The target is a bacterial toxin, or possibly one domain of it.

Target sequence: MIANLLEVNQIKLSIQSKKNEVINFLEKLNAILCDNDFNADTDIILIRKKKKKEEEPFSTPYTLLDLDYDVSDVINRLKELTLEEYAETLIDKDDLNPPLLFVFGKELKEKQIYVKVKVKGNRRKHVLCVSFHYAKEKMSFPYA

Starting nanobody, numbered sequentially along the chain: EVQLVESGGGLVQAGGSLRLSCVASGIIYFDGIMAWYRQPPGNERDWVATIVRDITLYADSVKGRFTVSRDNAKNTLYLQMNSLEPEDTATYYCWDEYYDIWGQGTLVTVSS

Predicted structure:
């Protein structure tokens, strides 16, 4: 059904970042989240994308409600991300402008959380968390 | 010290071609994401093209006319610009995602 997911011209393009690239990303992420002057109102944007009824349990709004999470809980989980939790790097066909999206899987109480995140901005960097939701399919971790 | 230096800009007539170069120095890693941006006079910086590994991506406004490429042995990123139009007039910048650095820019002026 989704035979061309990896083809450049159609849906999304997935690549496997090298270990040093993932480590570099995590350093940039934590430089923002752990800064003494961190301000959740300006330095992180959490996208709460709604999904169709059938996919609602795998949406960020549903997941946050089910976990009873606010943004500070999401920030803490992002601070905990490791190289071993890295899954893939995505090119967003709707926003080809770098930087790319890093995907991680976080284990919480025997469930996997699909985390899709990037660091954006020129003068003032911020974290853009595009997804923080229960994984629909089992995730794979190339560096675990 | 990691530095990016663009070159190859200049004045060209509409329909002409130019090749821009971005040479990286002081680096130990050049295989990551690199991109070209441009800033038209009096406007914000716009994304032009990206290279990641062997994958190339282009803004709609330049697709089919511009080609980004990279020579890892020379630590050089290129932008081949064909069928230039006056709307392509801008200062062109290269950017390296891994080091999060920009070059100084090179001016391209396309005359009608």
């Amino acid at each position: 059904m989704i035979a061309n997911l990896l083809e450049v011209n159609q849906i999304k393009l997935s690549i496997q970042s090298k270990k040093n690239e993932v480590i570099n990303f995590l350093e940039k992420l934590n430089a923002i989240l752990c800064d003494n002057d961190f301000n959740a109102d300006t330095d992180i944007i959490l996208i709460r994308k709604k999904k169709k009824k059938e996919e609602e349990p795998f949406s960020t709004p549903y997941t946050l409600l089910d976990l009873d999470y606010d943004v500070s809980d999401v920030i803490n989980r992002l601070k905990e991300l490791t190289l071993e939790e890295y899954a893939e790097t995505l090119i967003d066909k709707d926003d080809l402008n770098p930087p790319l999206l890093f995907v991680f899987g976080k284990e919480l109480k025997e469930k996997q959380i699909y985390v899709k995140v990037k660091v954006k901005g020129n003068r003032r960097k911020h974290v853009l968390c595009v997804s923080f939701h229960y994984a629909k399919e089992k995730m794979s971790f190339p560096y675990a | 010290e990691v530095q990016l230096v663009e070159s190859g800009g200049g004045l060209v007539q509409a329909g002409g071609s130019l090749r821009l170069s971005c040479v990286a120095s002081g680096i130990i890693y050049f295989d990551g994401i690199m991109a070209w941006y441009r800033q038209p006079p009096g406007n914000e910086r716009d994304w032009v093209a990206t290279i990641v590994r062997d994958i190339t991506l282009y803004a709609d406004s330049v697709k089919g006319r511009f080609t980004v490429s990279r020579d890892n042995a020379k630590n050089t990123l290129y932008l081949q610009m064909n069928s230039l139009e006056p709307e392509d007039t801008a200062t062109y910048y290269c950017w390296d995602e891994y080091y999060d650095i920009w070059g100084q820019g090179t001016l391209v002026t396309v005359s009608s």

Computation alone supplies every structure here and every verdict on whether a change strengthens, weakens or maintains binding; nothing was measured.

The first candidate carries D100N in the nanobody's CDR3, where Asp100 forms a salt bridge with the toxin's Lys125. Computed binding goes down sharply. Asn100 only grazes Gly121, Asn122 and Lys125, and the binder's Leu57 loses contact with the toxin's Leu96. Since asparagine is nearly the same shape as aspartate, the missing charge is the likely cause, and the starting design remains the current lead.

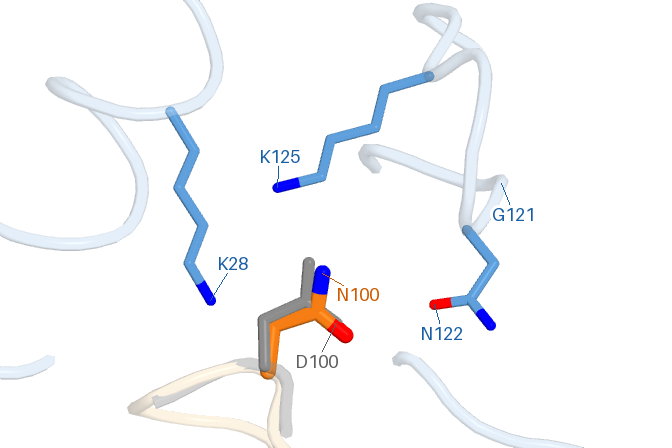
D100N near the toxin's Lys125, with the old side chain in gray, the new in orange and target residues in blue. These views use one predicted model apiece and draw its polar contacts as dashes; the text follows the consensus of the predictions, so the two can differ.

R53K replaces the CDR2 arginine that pairs with the toxin's Glu21. This candidate comes out behind in the prediction. Lys53 hydrogen-bonds to the backbone of the toxin's Gln16 but forms no salt bridge, and the Leu57 contact with Leu96 is again lost. Positive charge alone seems insufficient without arginine's reach and broad guanidinium group.

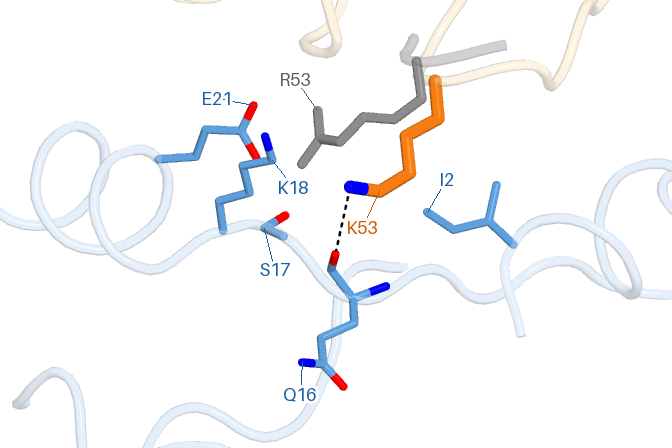
R53K with the toxin's Gln16, Lys18 and Glu21.

Also in CDR2, I55Y enlarges a residue that lightly brushes the toxin's Leu13, Ile15 and Ile91. Computed binding goes down. Tyr55 rests against Leu13 and Ile15, while the binder's Leu57 leaves Leu96. This exchange of contacts does not clearly explain the decline.

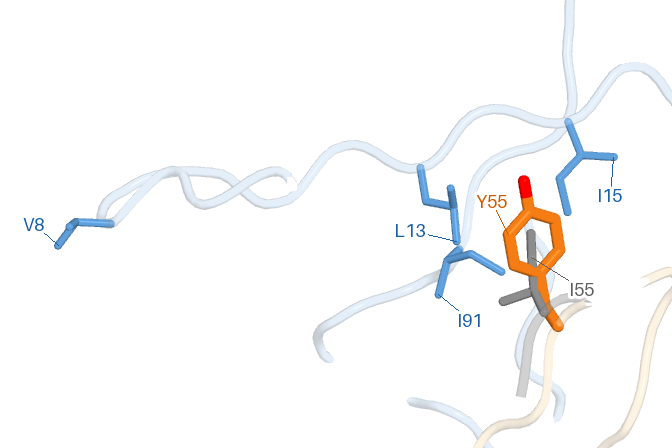
I55Y beside the toxin's Leu13, Ile15 and Ile91.

G32S and L57N come together. Gly32 in CDR1 lies at the edge of the toxin's Glu21, and Leu57 in CDR2 sits against its Ile91 and Leu96. The pair falls far behind in the prediction, with no reliable binding pose. A polar amide may suit that hydrophobic patch poorly, but the serine could equally be responsible.

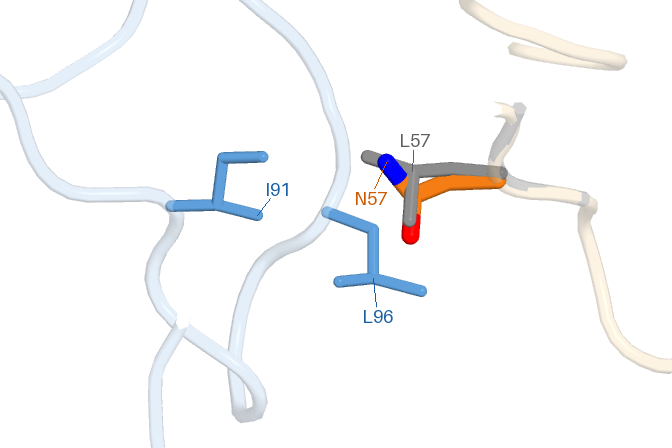
L57N, laid onto the earlier pose, near the toxin's Ile91 and Leu96.

Another candidate combines I33W, at a CDR1 residue touching the toxin's Leu100, with L57V, at the leucine covering Ile91 and Leu96. Computed binding drops steeply, and the nanobody shifts position. Trp33 meets the toxin's Pro99 and Leu100, while Val57 hardly reaches Ile91. Too much bulk at one site, too little at the other, or both could be the cause.

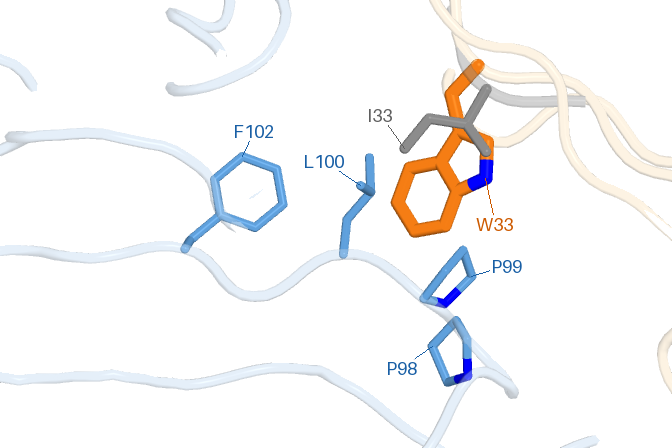
I33W beside the toxin's Pro99 and Leu100.

E97N and Y98Q alter neighbors in CDR3. Both original residues hydrogen-bond through their backbones to the toxin's Lys28; Glu97 also forms a salt bridge with it, and Tyr98 lies against Glu21 and Asn24. The candidate ends up far behind in the prediction and cannot be placed with confidence. Removing a charge and an aromatic ring together probably weakens the hold on this helix.

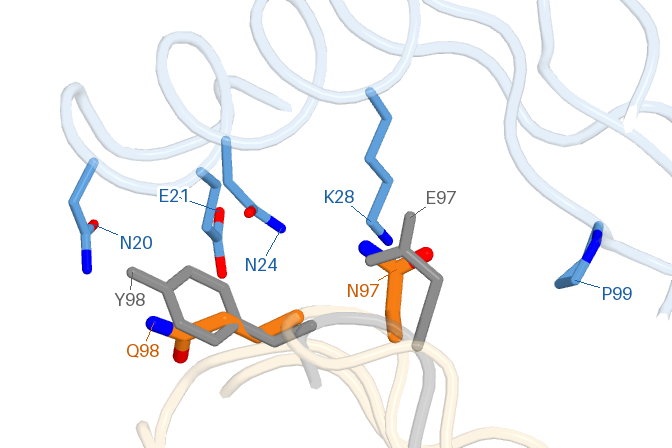
E97N and Y98Q near the toxin's Glu21, Asn24 and Lys28.

Y29F removes the hydroxyl from a CDR1 tyrosine that only skims the toxin's Asn20. Computed binding is essentially unchanged. Phe29 makes the same marginal contact, suggesting that the hydroxyl contributes little in this pose, and the current lead keeps its tyrosine.

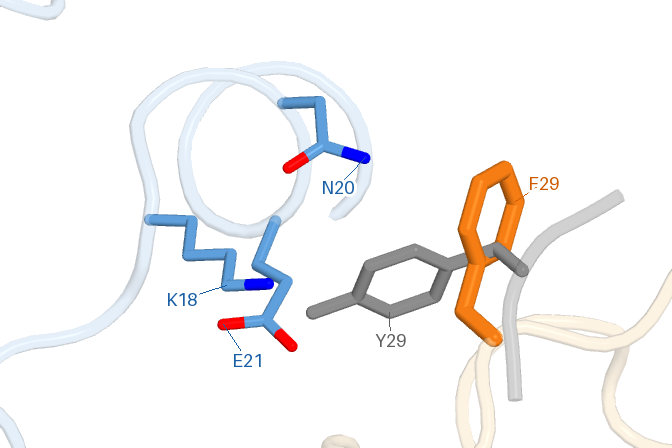
Y29F near the toxin's Asn20 and Glu21.

In CDR2, T50I replaces a threonine that rests on the toxin's Pro98. Computed binding goes down a long way. The pose moves, with Ile50 now against the toxin's Ile91. The binder's Trp95 and Glu97 pick up contacts, but framework Tyr37 loses its hydrogen bond to the toxin's Asn97, framework Trp47 leaves that residue, and Leu57 leaves Leu96. Isoleucine's particular shape may fit this spot poorly.

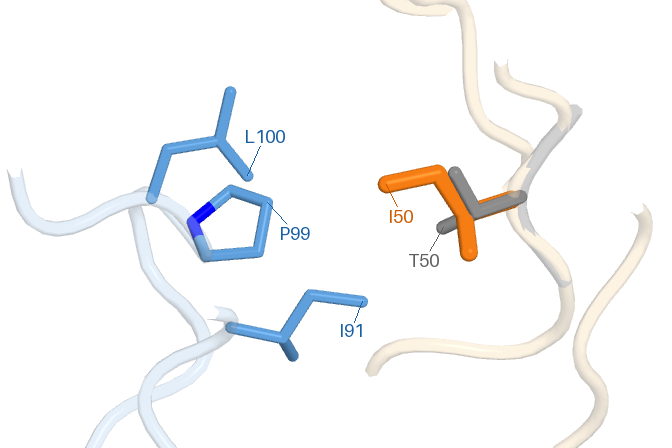
T50I, with the old binder laid onto the new pose, near the toxin's Ile91, Pro99 and Leu100.

G32D puts an acid in place of the CDR1 glycine bordering the toxin's Glu21. The prediction places it far behind, with no dependable pose. Repulsion from Glu21 is plausible, but the serine candidate also lost its pose, so the loop may simply need glycine's small size or flexibility.

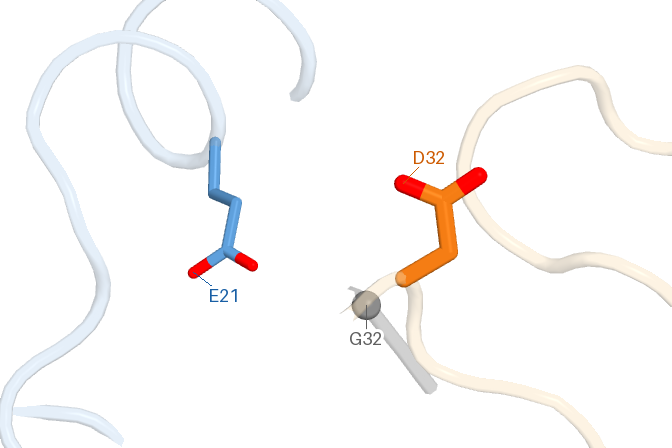
G32D next to the toxin's Glu21.

D31Q changes the CDR1 aspartate paired with the toxin's Lys18, and L57I rearranges the side chain lying on Ile91 and Leu96. The candidate comes out about level in the prediction and is not adopted. Gln31 hydrogen-bonds to Lys18, Ile57 touches Leu13 and Ile91, and the binder's Trp95 gains the toxin's Pro99. Either both changes are tolerated or their effects cancel.

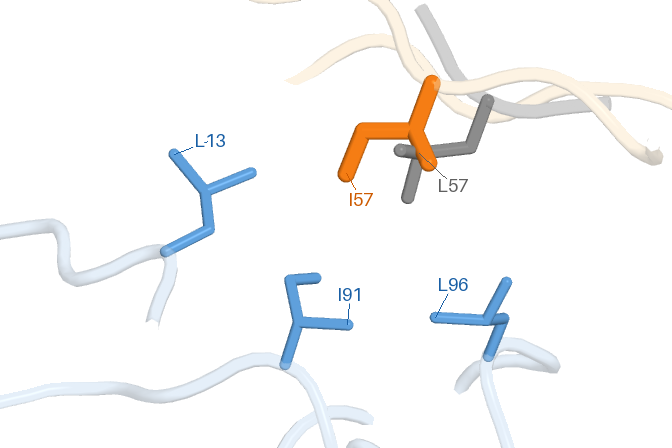
L57I among the toxin's Leu13, Ile91 and Leu96.

R53I and D100E alter the binder's salt-bridge partners for the toxin's Glu21 and Lys125, respectively. Computed binding goes down heavily, and no convincing pose emerges. Isoleucine cannot pair with Glu21, which fits the setback seen with lysine, although the longer acid at position 100 is never tested alone and may also contribute.

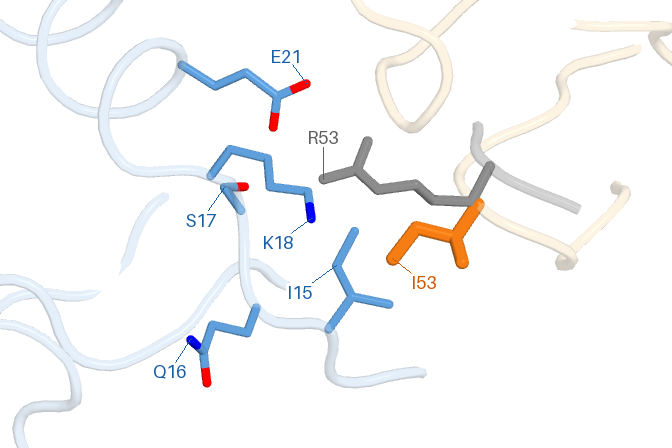
R53I near the toxin's Gln16, Lys18 and Glu21.

D31E lengthens the acid paired with the toxin's Lys18, while E97D shortens the one paired with Lys28. This candidate comes out ahead in the prediction and becomes the current lead. Glu31 keeps its salt bridge, whereas Asp97 shows only the backbone hydrogen bond to Lys28, and the binder's Leu57 loses Leu96. The acids may fit better at these lengths, but the contacts do not explain the gain, and neither change can be credited separately.

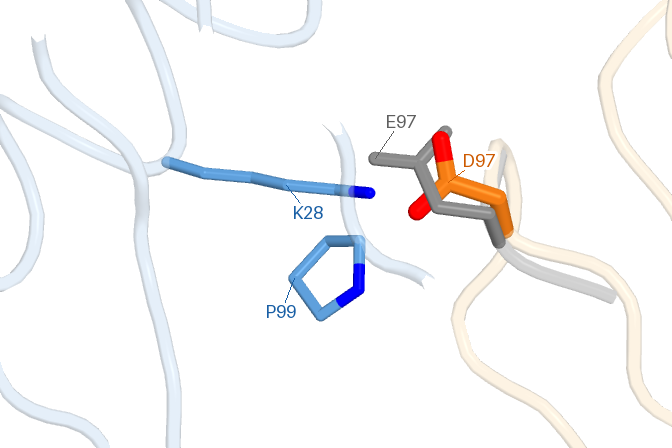
E97D beside the toxin's Lys28 and Pro99.

On this new background, I33L reshapes the CDR1 side chain that touches the toxin's Leu100. Computed binding goes up, and the change joins the current lead. Leu33 contacts both Pro99 and Leu100, and the binder's Ile55 gains the toxin's Lys12. Tryptophan reached the same pair in an unfavorable candidate, so the benefit probably lies in covering them without added bulk.

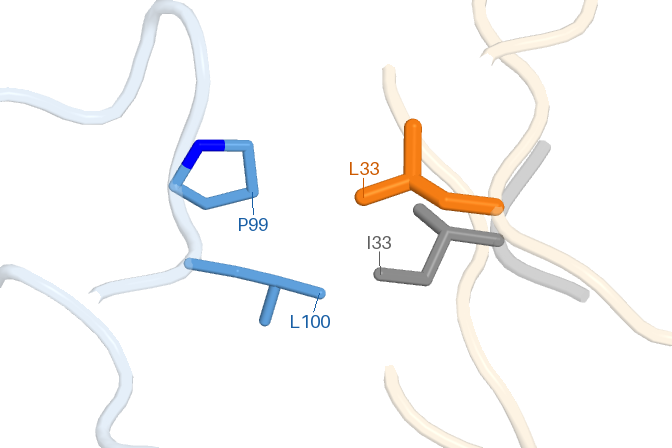
I33L against the toxin's Pro99 and Leu100.

R53S and D97Y are made together. In the current lead, Arg53 bonds to the toxin's Gln16 backbone and Glu21, and Asp97 now shows a salt bridge to Lys28 as well as its backbone bond. The candidate trails by a wide margin in the prediction. Ser53 has no stable partner, Tyr97 keeps the backbone bond and leans on Lys28, and the binder's Tyr29 loses contacts it had acquired with Glu21. Giving up both ion pairs likely outweighs the new packing.

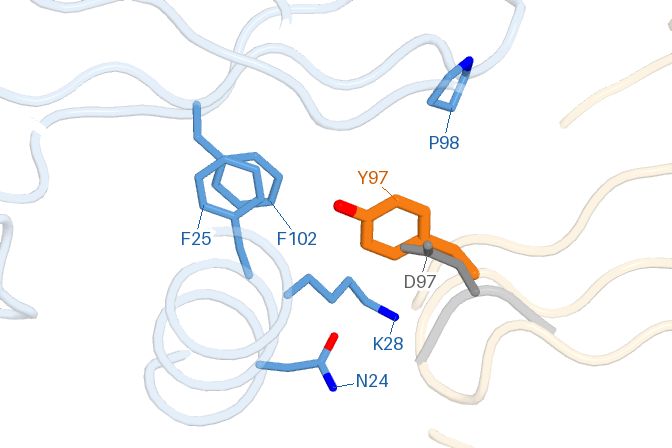
D97Y near the toxin's Asn24, Phe25 and Lys28.

V52P and Y58W change two lightly engaged CDR2 residues: Val52 is just within reach of the toxin's Ile15 and Leu100, and Tyr58 of its Leu96. Computed binding falls substantially. Both replacements remain in only slight contact, so the interface offers little explanation. Proline might distort the loop, though its effect cannot be separated from the tryptophan's.

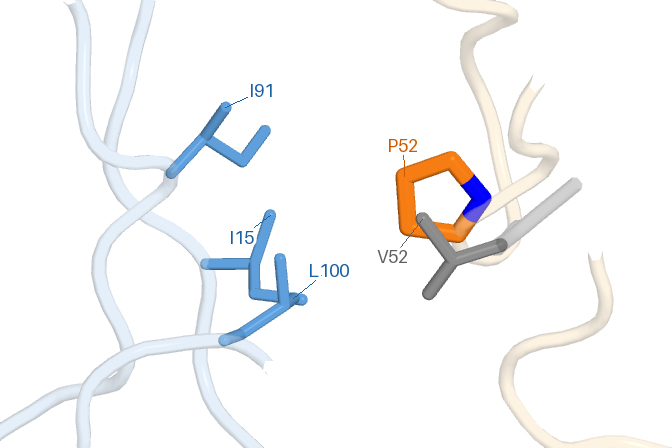
V52P near the toxin's Ile15, Ile91 and Leu100.

D97Q and Y98T return to CDR3, where Asp97 engages the toxin's Lys28, and Tyr98 lies on Asn24 and makes backbone bonds to both. The pair comes out far behind in the prediction. Gln97 bonds to Lys28 and to the backbone of the toxin's Leu100, but Thr98 scarcely touches the helix, and the binder's Tyr29 and Arg53 lose their bonds to Glu21. As with E97N and Y98Q, removing both acid and ring appears costly.

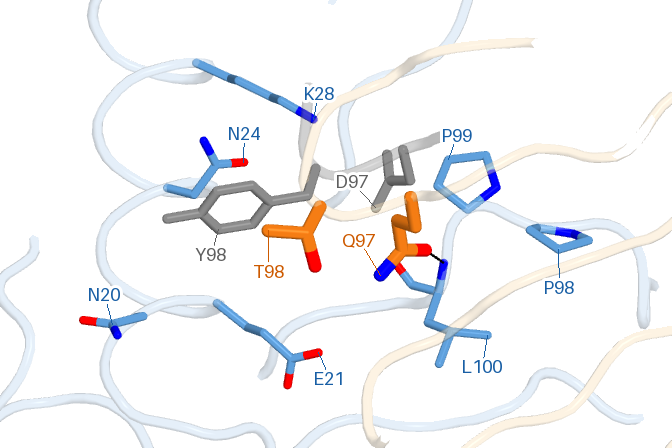
D97Q and Y98T near the toxin's Glu21, Asn24, Lys28 and Leu100.

I28T changes a CDR1 residue with no lasting target contact, and T50L replaces the CDR2 threonine, which by now only grazes the toxin's Pro99. Computed binding goes up, and both changes are kept. Thr28 remains unengaged, while Leu50 settles against the toxin's Ile91 and Pro99. The binder's Val52 and Leu57 gain Ile15 and Leu13, and its Tyr37 moves its hydrogen bond from Asn97 to the Leu96 backbone. Leucine, branching farther from the backbone, may fit where isoleucine did not, although the background differs and I28T could contribute.

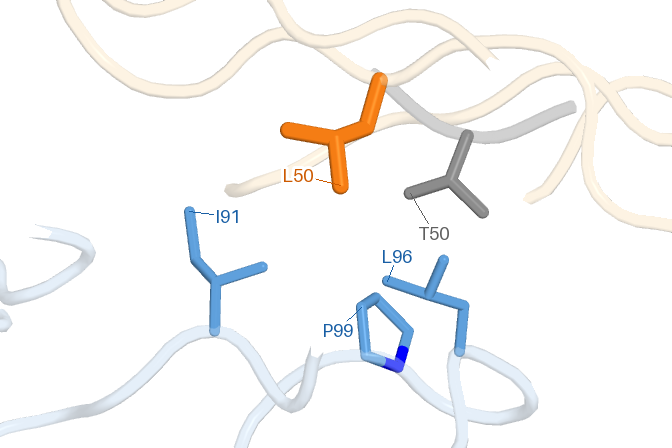
T50L among the toxin's Ile91, Leu96 and Pro99.

This candidate is the best overall. It carries I28T, D31E, I33L, T50L and E97D, has a confidently modelled interface, and comes out far ahead of the starting design in the prediction.

Final nanobody: EVQLVESGGGLVQAGGSLRLSCVASGITYFEGLMAWYRQPPGNERDWVALIVRDITLYADSVKGRFTVSRDNAKNTLYLQMNSLEPEDTATYYCWDDYYDIWGQGTLVTVSS

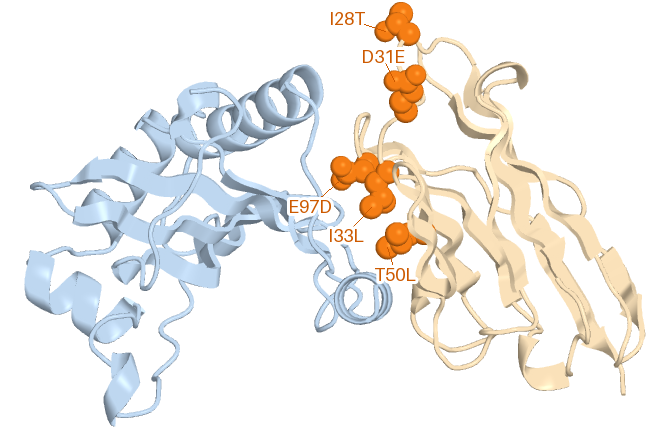
The final complex, with the toxin in pale blue, the nanobody in pale orange and the changed side chains as orange spheres.

The predictions favor a binder that combines well-fitted hydrophobic side chains with complementary charges. Leucines at binder positions 33, 50 and 57, together with Val52, cover the toxin's Leu13, Ile15, Ile91, Pro99 and Leu100. The binder's aromatic Tyr37, Trp47 and Trp95, never varied here, hold the toxin's loop from Leu96 to Pro99, while Tyr29 and Tyr98 lie along the helix bearing Glu21 and Asn24.

Among the charges, the clearest predicted preferences are for arginine at binder position 53, facing the toxin's Glu21, and aspartate at 100, facing Lys125. Glutamate at 31 and aspartate at 97, near the toxin's Lys18 and Lys28, are favored as a pair, although the salt bridge to Lys28 comes and goes and is absent from the final model.

The predictions argue against replacing the binder's Gly32, Arg53 or Asp100, against isoleucine at 50 or tyrosine at 55, and against removing the acid and ring at 97 and 98 together. Tryptophan at 33 or 58, proline at 52, and asparagine or valine at 57 are also suspect, though each appears only in combination. Extra bulk or extra contacts do not by themselves improve computed binding; the shape of each side chain appears to matter more.